# A nanobody on the helical face of a Novel toxin 16 domain-containing protein

The surface covered by this binder was a helical patch on a Novel toxin 16 domain-containing protein from Acidobacteriota, where alanines, leucine and isoleucines lay among longer polar side chains. The binder was a 112-residue nanobody (VHH). All structures and outcomes here came from computational predictions of the interface, and none was measured.

Target sequence, possibly one domain of the protein: MPILAFAQSSDFAQNLEACKNGRGACDRSKLTESESAGVALADHQRNIANCRDRFEPCVHSKLTEPEAIALALADHQRNISNCNDGMGSCDRSKLSQSEAREMAVAEHQRNFANRKDGVGDCDRSKLSSSEAGAVDTAKRQLNVSDCKNGAGLCDHSRLTPSETRVVTAAEHQRNAQNCENGWDECDHLRRTPSEARQTAVADHQRNLSACKDGQKTRHYSKLTQQKLGHWPPPTASEITQHVSRGQGYCDRSRLTPSEARAIPAQYNPIPQ

Starting nanobody: EVQLVESGGGLVQAGGSLRLSCVASGITISSSILAWYRQPPGNERDWVATIVKDITAYADSVKGRFTVSRDNAKNTLYLQMNSLEPEDTATYYCWDLLNFIWGQGTLVTVSS

Modelled complex:
Amino acid sequence: MPILAFAQSSDFAQNLEACKNGRGACDRSKLTESESAGVALADHQRNIANCRDRFEPCVHSKLTEPEAIALALADHQRNISNCNDGMGSCDRSKLSQSEAREMAVAEHQRNFANRKDGVGDCDRSKLSSSEAGAVDTAKRQLNVSDCKNGAGLCDHSRLTPSETRVVTAAEHQRNAQNCENGWDECDHLRRTPSEARQTAVADHQRNLSACKDGQKTRHYSKLTQQKLGHWPPPTASEITQHVSRGQGYCDRSRLTPSEARAIPAQYNPIPQ
Amino acid sequence: EVQLVESGGGLVQAGGSLRLSCVASGITISSSILAWYRQPPGNERDWVATIVKDITAYADSVKGRFTVSRDNAKNTLYLQMNSLEPEDTATYYCWDLLNFIWGQGTLVTVSS
């Protein structure tokens, strides 16, 4: 019997939709035979989806054998993916022997790469003896390189005696270079007597060059008036710090008498 | 619109080989649970094979003779059928379990 009123037609359509969706408002006695068959198909498809997604209710006895096989394959693939990605939900007991071998290789490669790079979880018990040795070697080489270069991740406590000698020599050489260049990082207490003499020679040469460059700056008053807008001139503290770094300021008291005679005392831009 | 379109069917002598194709549109087969079914003349559809990513299962009647595979770049499912027998005569359908969609079918006839 057709429903001519809008609300009545809507009520039958709403009931059919509720039944197709498995809702509690479904009144199966109001379905035609054709509609009942469609609802049974929807119930079947919903059961498949629930079983696939591991939602309740999942009624395994209502699956056809091919459907159960397909869902078991999907579960198996999900487990393989979890195992391959190192996920905690991996169930190794459900892998075939060849799958387990492939996953073990993938796990070893991932664990080995993570341990070499210092990234992520690493389980040393799953490395072969040669892999563990390669990882230890790579980590020691990285630490030695960091220490030789003065990198902040350097860990002196992890150096072997041989590595300590190499690192100490590199640190010493770097300090000697810093001191020879007049750099701030120079630790004067770590120099050998020979290095102290080299530093003194280099300091003298830098001072001599600054004093010679002071001759070039005696034309300073002829420079552009725009540069005069950089008043005030550097403070004595700023000058002292710059000279101790081997850059710029002439100290005539450190010249030999011969050098002082060769370099006129005009236009010193820093002390008045 | 979601569609599955089978092709590659035809007449072949017993012992011969065919490769069926199922081209998908409107869905991505790489994330689907895909199957081949067949319907012999006058009979119901029978399951043939299922593939999920790279793992497969086969009906006993086709194990060792049929191979299911896919090409994700072409969005295509394949069924390689070897050592064909007259009992393999059927209309072959591809099926997507997740979307509940059948193809139109392709007829395979195996003559003795």

Residues are numbered sequentially along each chain, without an antibody numbering scheme. In the starting model, the binder's CDR2 lay along the target helix bearing Ala70, Leu73, Ala74, His76 and Gln77. Ile33 of CDR1 met the target's Ala74, and framework Trp47 covered its Pro66 and Ile69. CDR3 reached a second helical stretch, at target Gln45, Ile48 and Arg52. Each step was compared with the parent sequence, meaning the best design up to that point.

## CDR3 and the CDR2 flank

Step 1 introduced L97Q, and the binder's predicted engagement with the target was severely impaired. Leu97 in CDR3 had rested against the target's Ile48, a pairing of two branched hydrocarbon side chains. With glutamine there, the complex could not be modelled reliably. An amide may have been a poor partner for Ile48, but there were no dependable new contacts to confirm this.

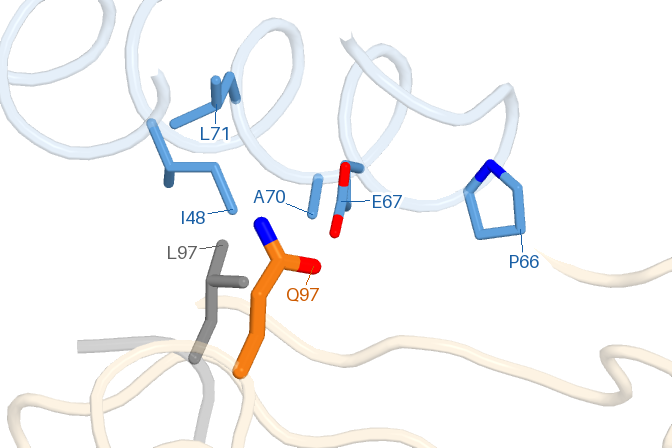
The L97Q site near target Ile48, Glu67 and Leu71, with the old side chain in gray, the new one in orange and target residues in blue. The close-ups each come from a single predicted structure, whose polar contacts are dashed; the text goes by what most predictions agree on, which may be fewer bonds.

Step 2 logged A57W with F100L, and predicted affinity worsened sharply. The binder's small Ala57 had sat against target Leu73, while its Phe100 had covered Gln45 and Ile48. The variant found no convincing placement. Tryptophan could have crowded the first site, or leucine could have left the second poorly covered, and the two effects could not be separated.

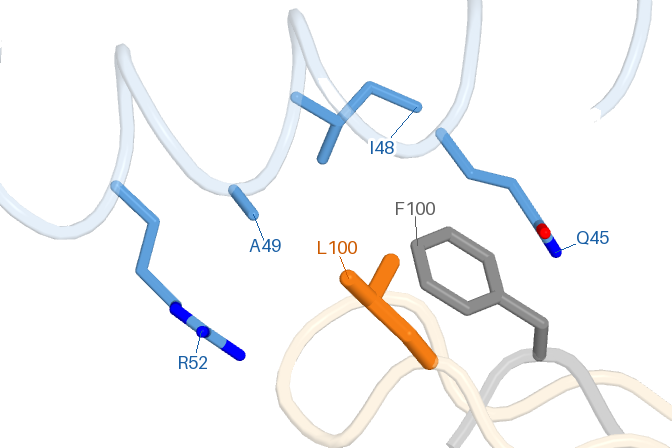
The F100L mutation with target Gln45, Ile48, Ala49 and Arg52.

Step 3 was I55L, and in a word the prediction was better. Ile55 in CDR2 had leaned on the target's Leu73, His76 and Gln77. Leu55 kept those partners and also reached Ile80, farther along the helix. Leucine is the same size as isoleucine but branches one carbon farther from the backbone, which probably let it extend the nonpolar contact without adding bulk. I55L was carried into the parent sequence.

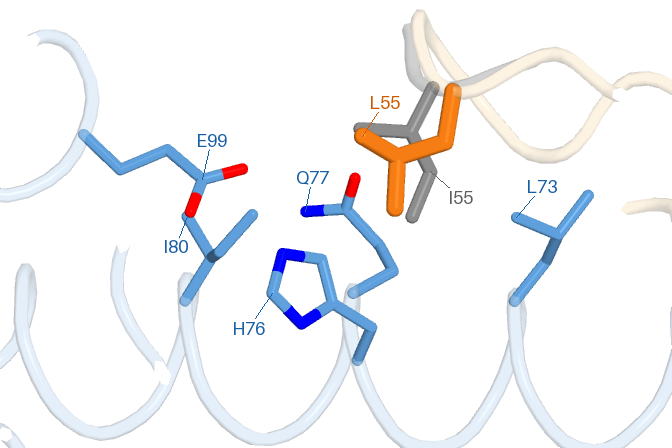
The I55L mutation with target Leu73, His76, Gln77 and Ile80.

## CDR1 and CDR2 along the Ala70 to Ile80 helix

Step 4 set I33L against the new parent sequence, and computed binding came out worse. Ile33 in CDR1 had fitted against target Ala74, whereas Leu33 only grazed Ala74 and Leu71. CDR3 picked up contacts, Leu97 with the target's Glu67 and Phe100 with its Leu41 and His44, but these evidently did not compensate. The swap that had helped at position 55 seemed to loosen the fit here, so the preferred branching depended on the site.

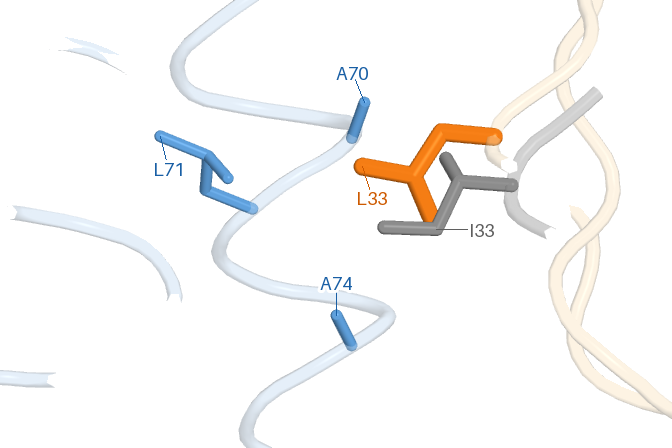
The I33L mutation with target Ala70, Leu71 and Ala74.

In step 5, I33L together with L55F was a large predicted loss for binding. The pair altered both the binder's contact with Ala74 and its patch running from Leu73 to Ile80, and no trustworthy arrangement of the complex emerged. I33L alone had cost less, which suggested that the rigid phenylalanine ring added to the damage, although L55F was not tested by itself.

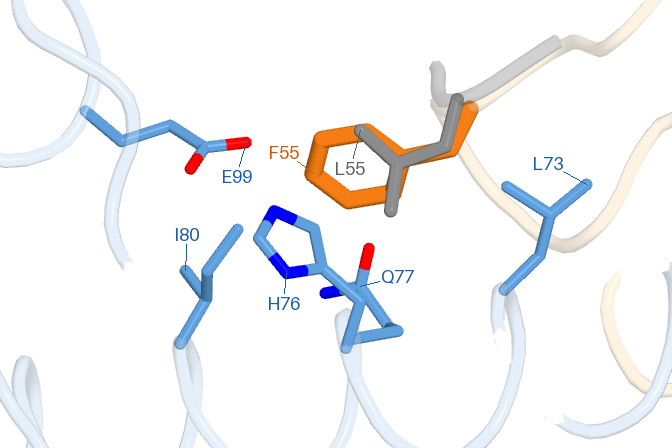
The L55F mutation with target Leu73, His76, Gln77 and Ile80.

When the binder took on T50Y and L55F in step 6, its expected engagement was greatly weakened. Thr50 had lain against target Ala70 and Leu73, and Leu55 had met Leu73 as well. The variant's position on the target was left uncertain. Two aromatic rings may have been too much bulk for a loop lying so close to a helix, but neither could be blamed individually.

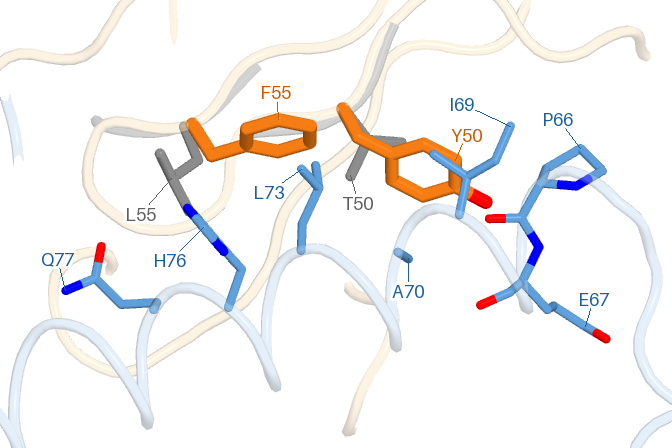
The T50Y and L55F variant laid onto the earlier design's pose, with target Ala70, Leu73, His76 and Gln77.

Step 7 logged V52G, with a steep fall in predicted affinity. The binder's Val52 had occupied the middle of the CDR2 contact, touching target Leu73, Ala74 and Gln77. The glycine variant gave no reliable binding geometry. Removing the side chain presumably left a gap over the helix and may also have made the loop more flexible.

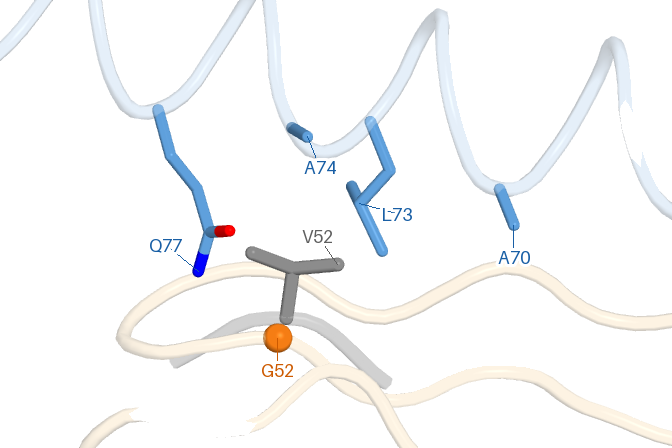
The V52G mutation with target Ala70, Leu73, Ala74 and Gln77.

Step 8 was I33Q, and the prediction could be summed up as much worse. In place of isoleucine's packing on target Ala74, Gln33 made only glancing contact with Arg52, Ala70 and Ala74. The binder's Val52 also lost its contact with Gln77. Taken with I33L, this suggested that the compact shape of isoleucine mattered, both for meeting Ala74 and perhaps for keeping CDR2 seated.

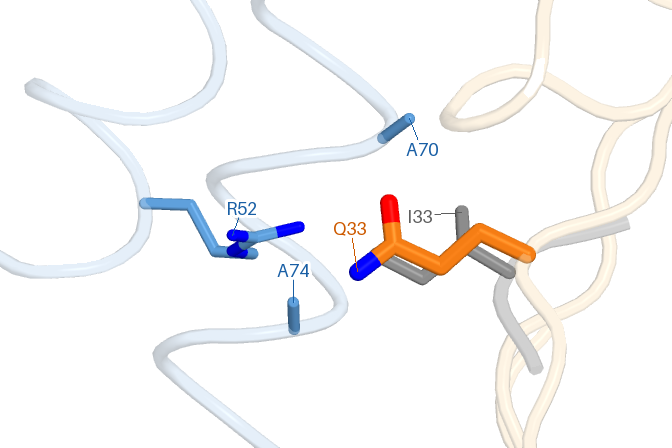
The I33Q mutation with target Arg52, Ala70 and Ala74.

## CDR3 at target Ile48 and Arg52

Step 9 compared L98D plus F100R with the parent sequence, and modelled binding was far worse. The binder's Leu98 had rested on target Arg52, and Phe100 on Gln45 and Ile48. Aspartate could in principle pair with Arg52, while arginine at position 100 would put a charge where a ring had covered nonpolar surface. No dependable complex was obtained, so neither possibility could be checked.

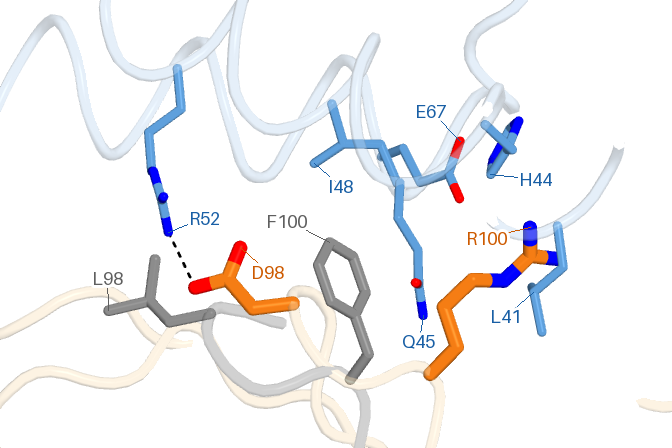
The L98D and F100R mutations with target Gln45, Ile48 and Arg52.

## The centre of CDR2

In step 10, V52T was a major loss for predicted binding. Threonine has nearly the shape of valine, with a hydroxyl replacing one methyl group. Thr52 stayed on target Leu73 and formed a hydrogen bond to Gln77, and the backbone of the binder's Asp54 also bonded to Gln77. However, valine's packing against Ala74 and Gln77 was gone. The new hydrogen bonds apparently did not repay the loss of that close nonpolar fit.

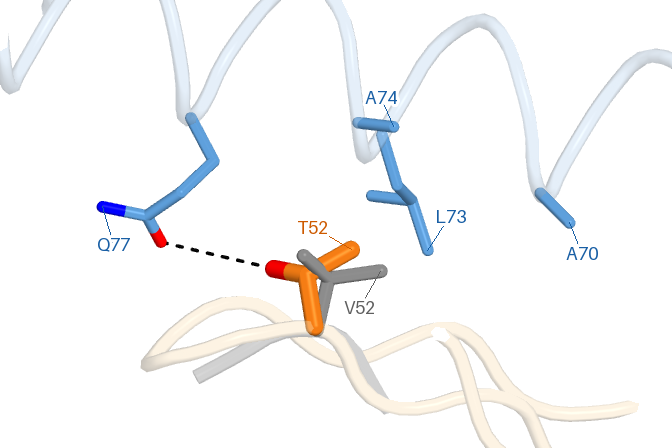
The V52T mutation with target Leu73, Ala74 and Gln77.

With V52I in step 11, the binder's computed engagement was badly impaired. Ile52 touched target Leu73, Ala74 and Gln77 just as valine had, so the contacts did not explain the result. Since smaller, more polar and slightly larger residues had all fared poorly, the site appeared to be closely matched to valine in both size and chemistry.

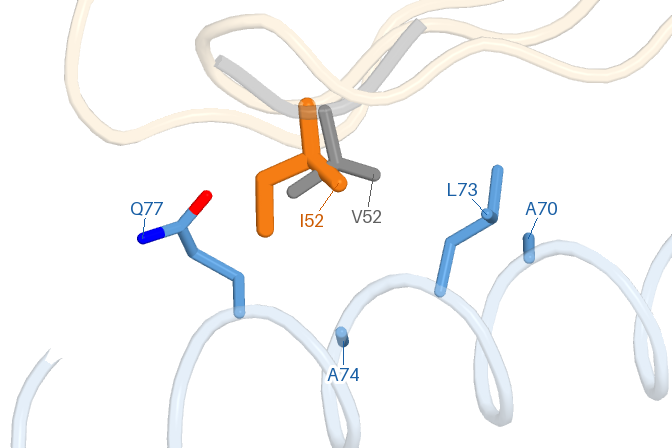
The V52I mutation with target Leu73, Ala74 and Gln77.

## CDR3 and the edges of the CDR2 contact

Step 12 logged L97E with L98D, and predicted affinity was roughly maintained. Glu97 kept the packing on target Ile48 and added a backbone hydrogen bond to Arg52. Asp98 replaced leucine's packing on Arg52 with a salt bridge, and the binder's Ile33 also came against that arginine. These gains may only have balanced the cost of drawing charged groups out of water. The parent sequence stayed unchanged.

This result showed that position 97 was not strictly limited to hydrophobic residues, at least beside Asp98. It also made F100R the likelier source of the loss in step 9, though Asp98 had different neighbours in the two variants.

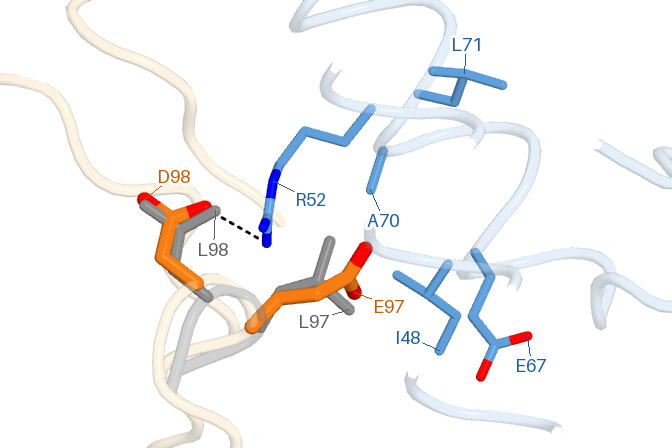
The L97E and L98D mutations with target Ile48, Arg52 and Glu67.

Step 13 combined D54R and L98T, and the one-word prediction was better. Asp54 in CDR2 had only brushed target Gln77, whereas Arg54 reached Glu102 and formed a salt bridge. In CDR3, Thr98 exchanged leucine's packing on target Arg52 for a backbone hydrogen bond to it, and Ile33 gained contact with the same arginine. The long, positive side chain plausibly suited the acidic edge of the site, and a smaller residue at position 98 may have let Arg52 settle closer. The credit could not be divided between the mutations, and both entered the parent sequence.

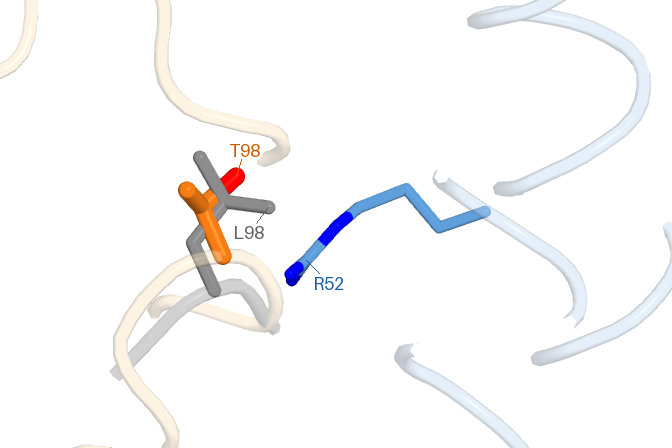
The L98T mutation with target Arg52.

Step 14 tested L97R against that parent sequence, and the computed result was far worse. Leu97 had still been resting on target Ile48, and the arginine variant could not be placed with confidence. A long, positive side chain may have fitted poorly beside Ile48 and the target's own Arg52. That reading was consistent with glutamate having been tolerated, though it would not account for the loss with glutamine.

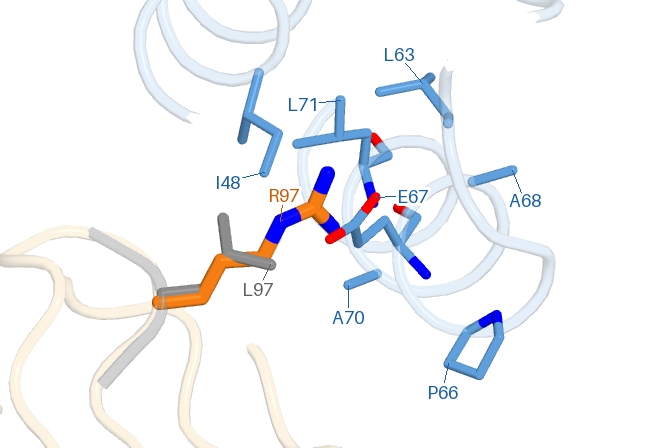
The L97R variant laid onto the earlier design's pose, with target Ile48, Glu67 and Leu71.

In step 15, A57K was a heavy predicted loss for binding. Ala57 had offered just a methyl group to target Leu73, and with lysine the model settled on no credible complex. A long, charged side chain probably lacked room on this nonpolar surface. The earlier variant containing A57W pointed the same way, although it had carried a second mutation.

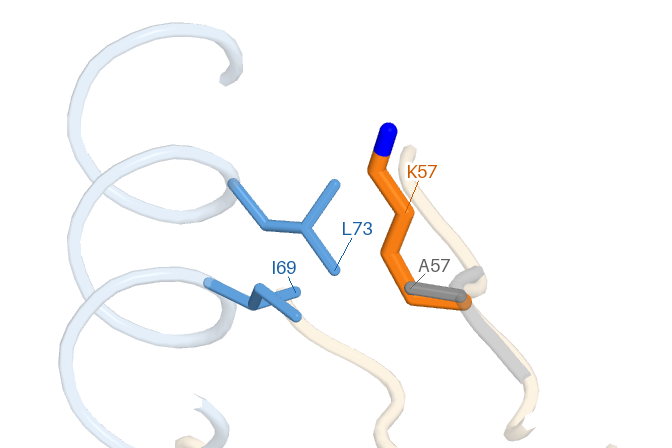
The A57K variant laid onto the earlier design's pose, with target Ile69 and Leu73.

## What the target wanted from a binder

The best design overall came from step 13 and carried D54R, I55L and L98T. It was predicted to bind far better than the starting nanobody, with moderate confidence in the modelled interface.

Final nanobody: EVQLVESGGGLVQAGGSLRLSCVASGITISSSILAWYRQPPGNERDWVATIVKRLTAYADSVKGRFTVSRDNAKNTLYLQMNSLEPEDTATYYCWDLTNFIWGQGTLVTVSS

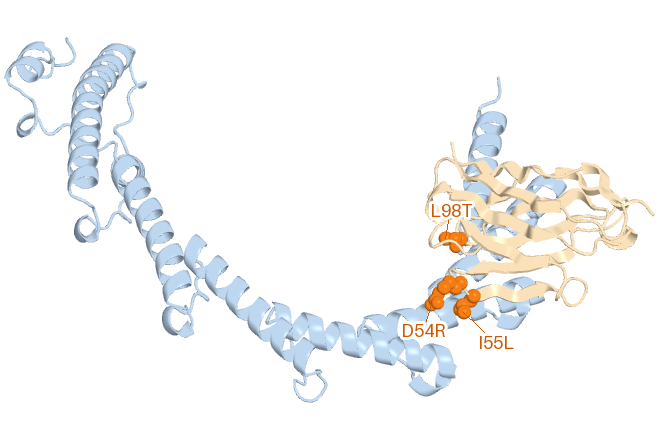
The whole final complex, with the target in pale blue, the binder in pale orange and the side chains that differ from the start as orange spheres.

The predictions favored compact, closely fitted side chains along the target helix from Ala70 to Ile80. On the binder, these were isoleucine at 33 against Ala74, valine at 52 over Leu73, Ala74 and Gln77, leucine at 55 reaching Ile80, and alanine at 57 beside Leu73. Thr50 also lay on this helix and was changed only as part of a pair. Trp47 and Lys53 contributed contacts but were never varied.

On the other helical stretch, the predictions favored keeping Leu97 against Ile48 and Phe100 over Gln45, Ile48 and Ala49, although the evidence for Phe100 came only from paired mutations. Polar residues fitted best where the target offered a charged partner, with Arg54 facing Glu102 and Thr98 bonding through its backbone to Arg52. An acidic pair at 97 and 98 was tolerated without a predicted gain.

The models argued against replacing Ile33 or Val52, even with close relatives, and against glutamine or arginine at 97 and lysine at 57. Less directly, they disfavored aromatic bulk at 50, 55 and 57. Above all, they favored preserving the snug fit around target Leu73 and Ala74, even where a mutation offered extra hydrogen bonds in exchange.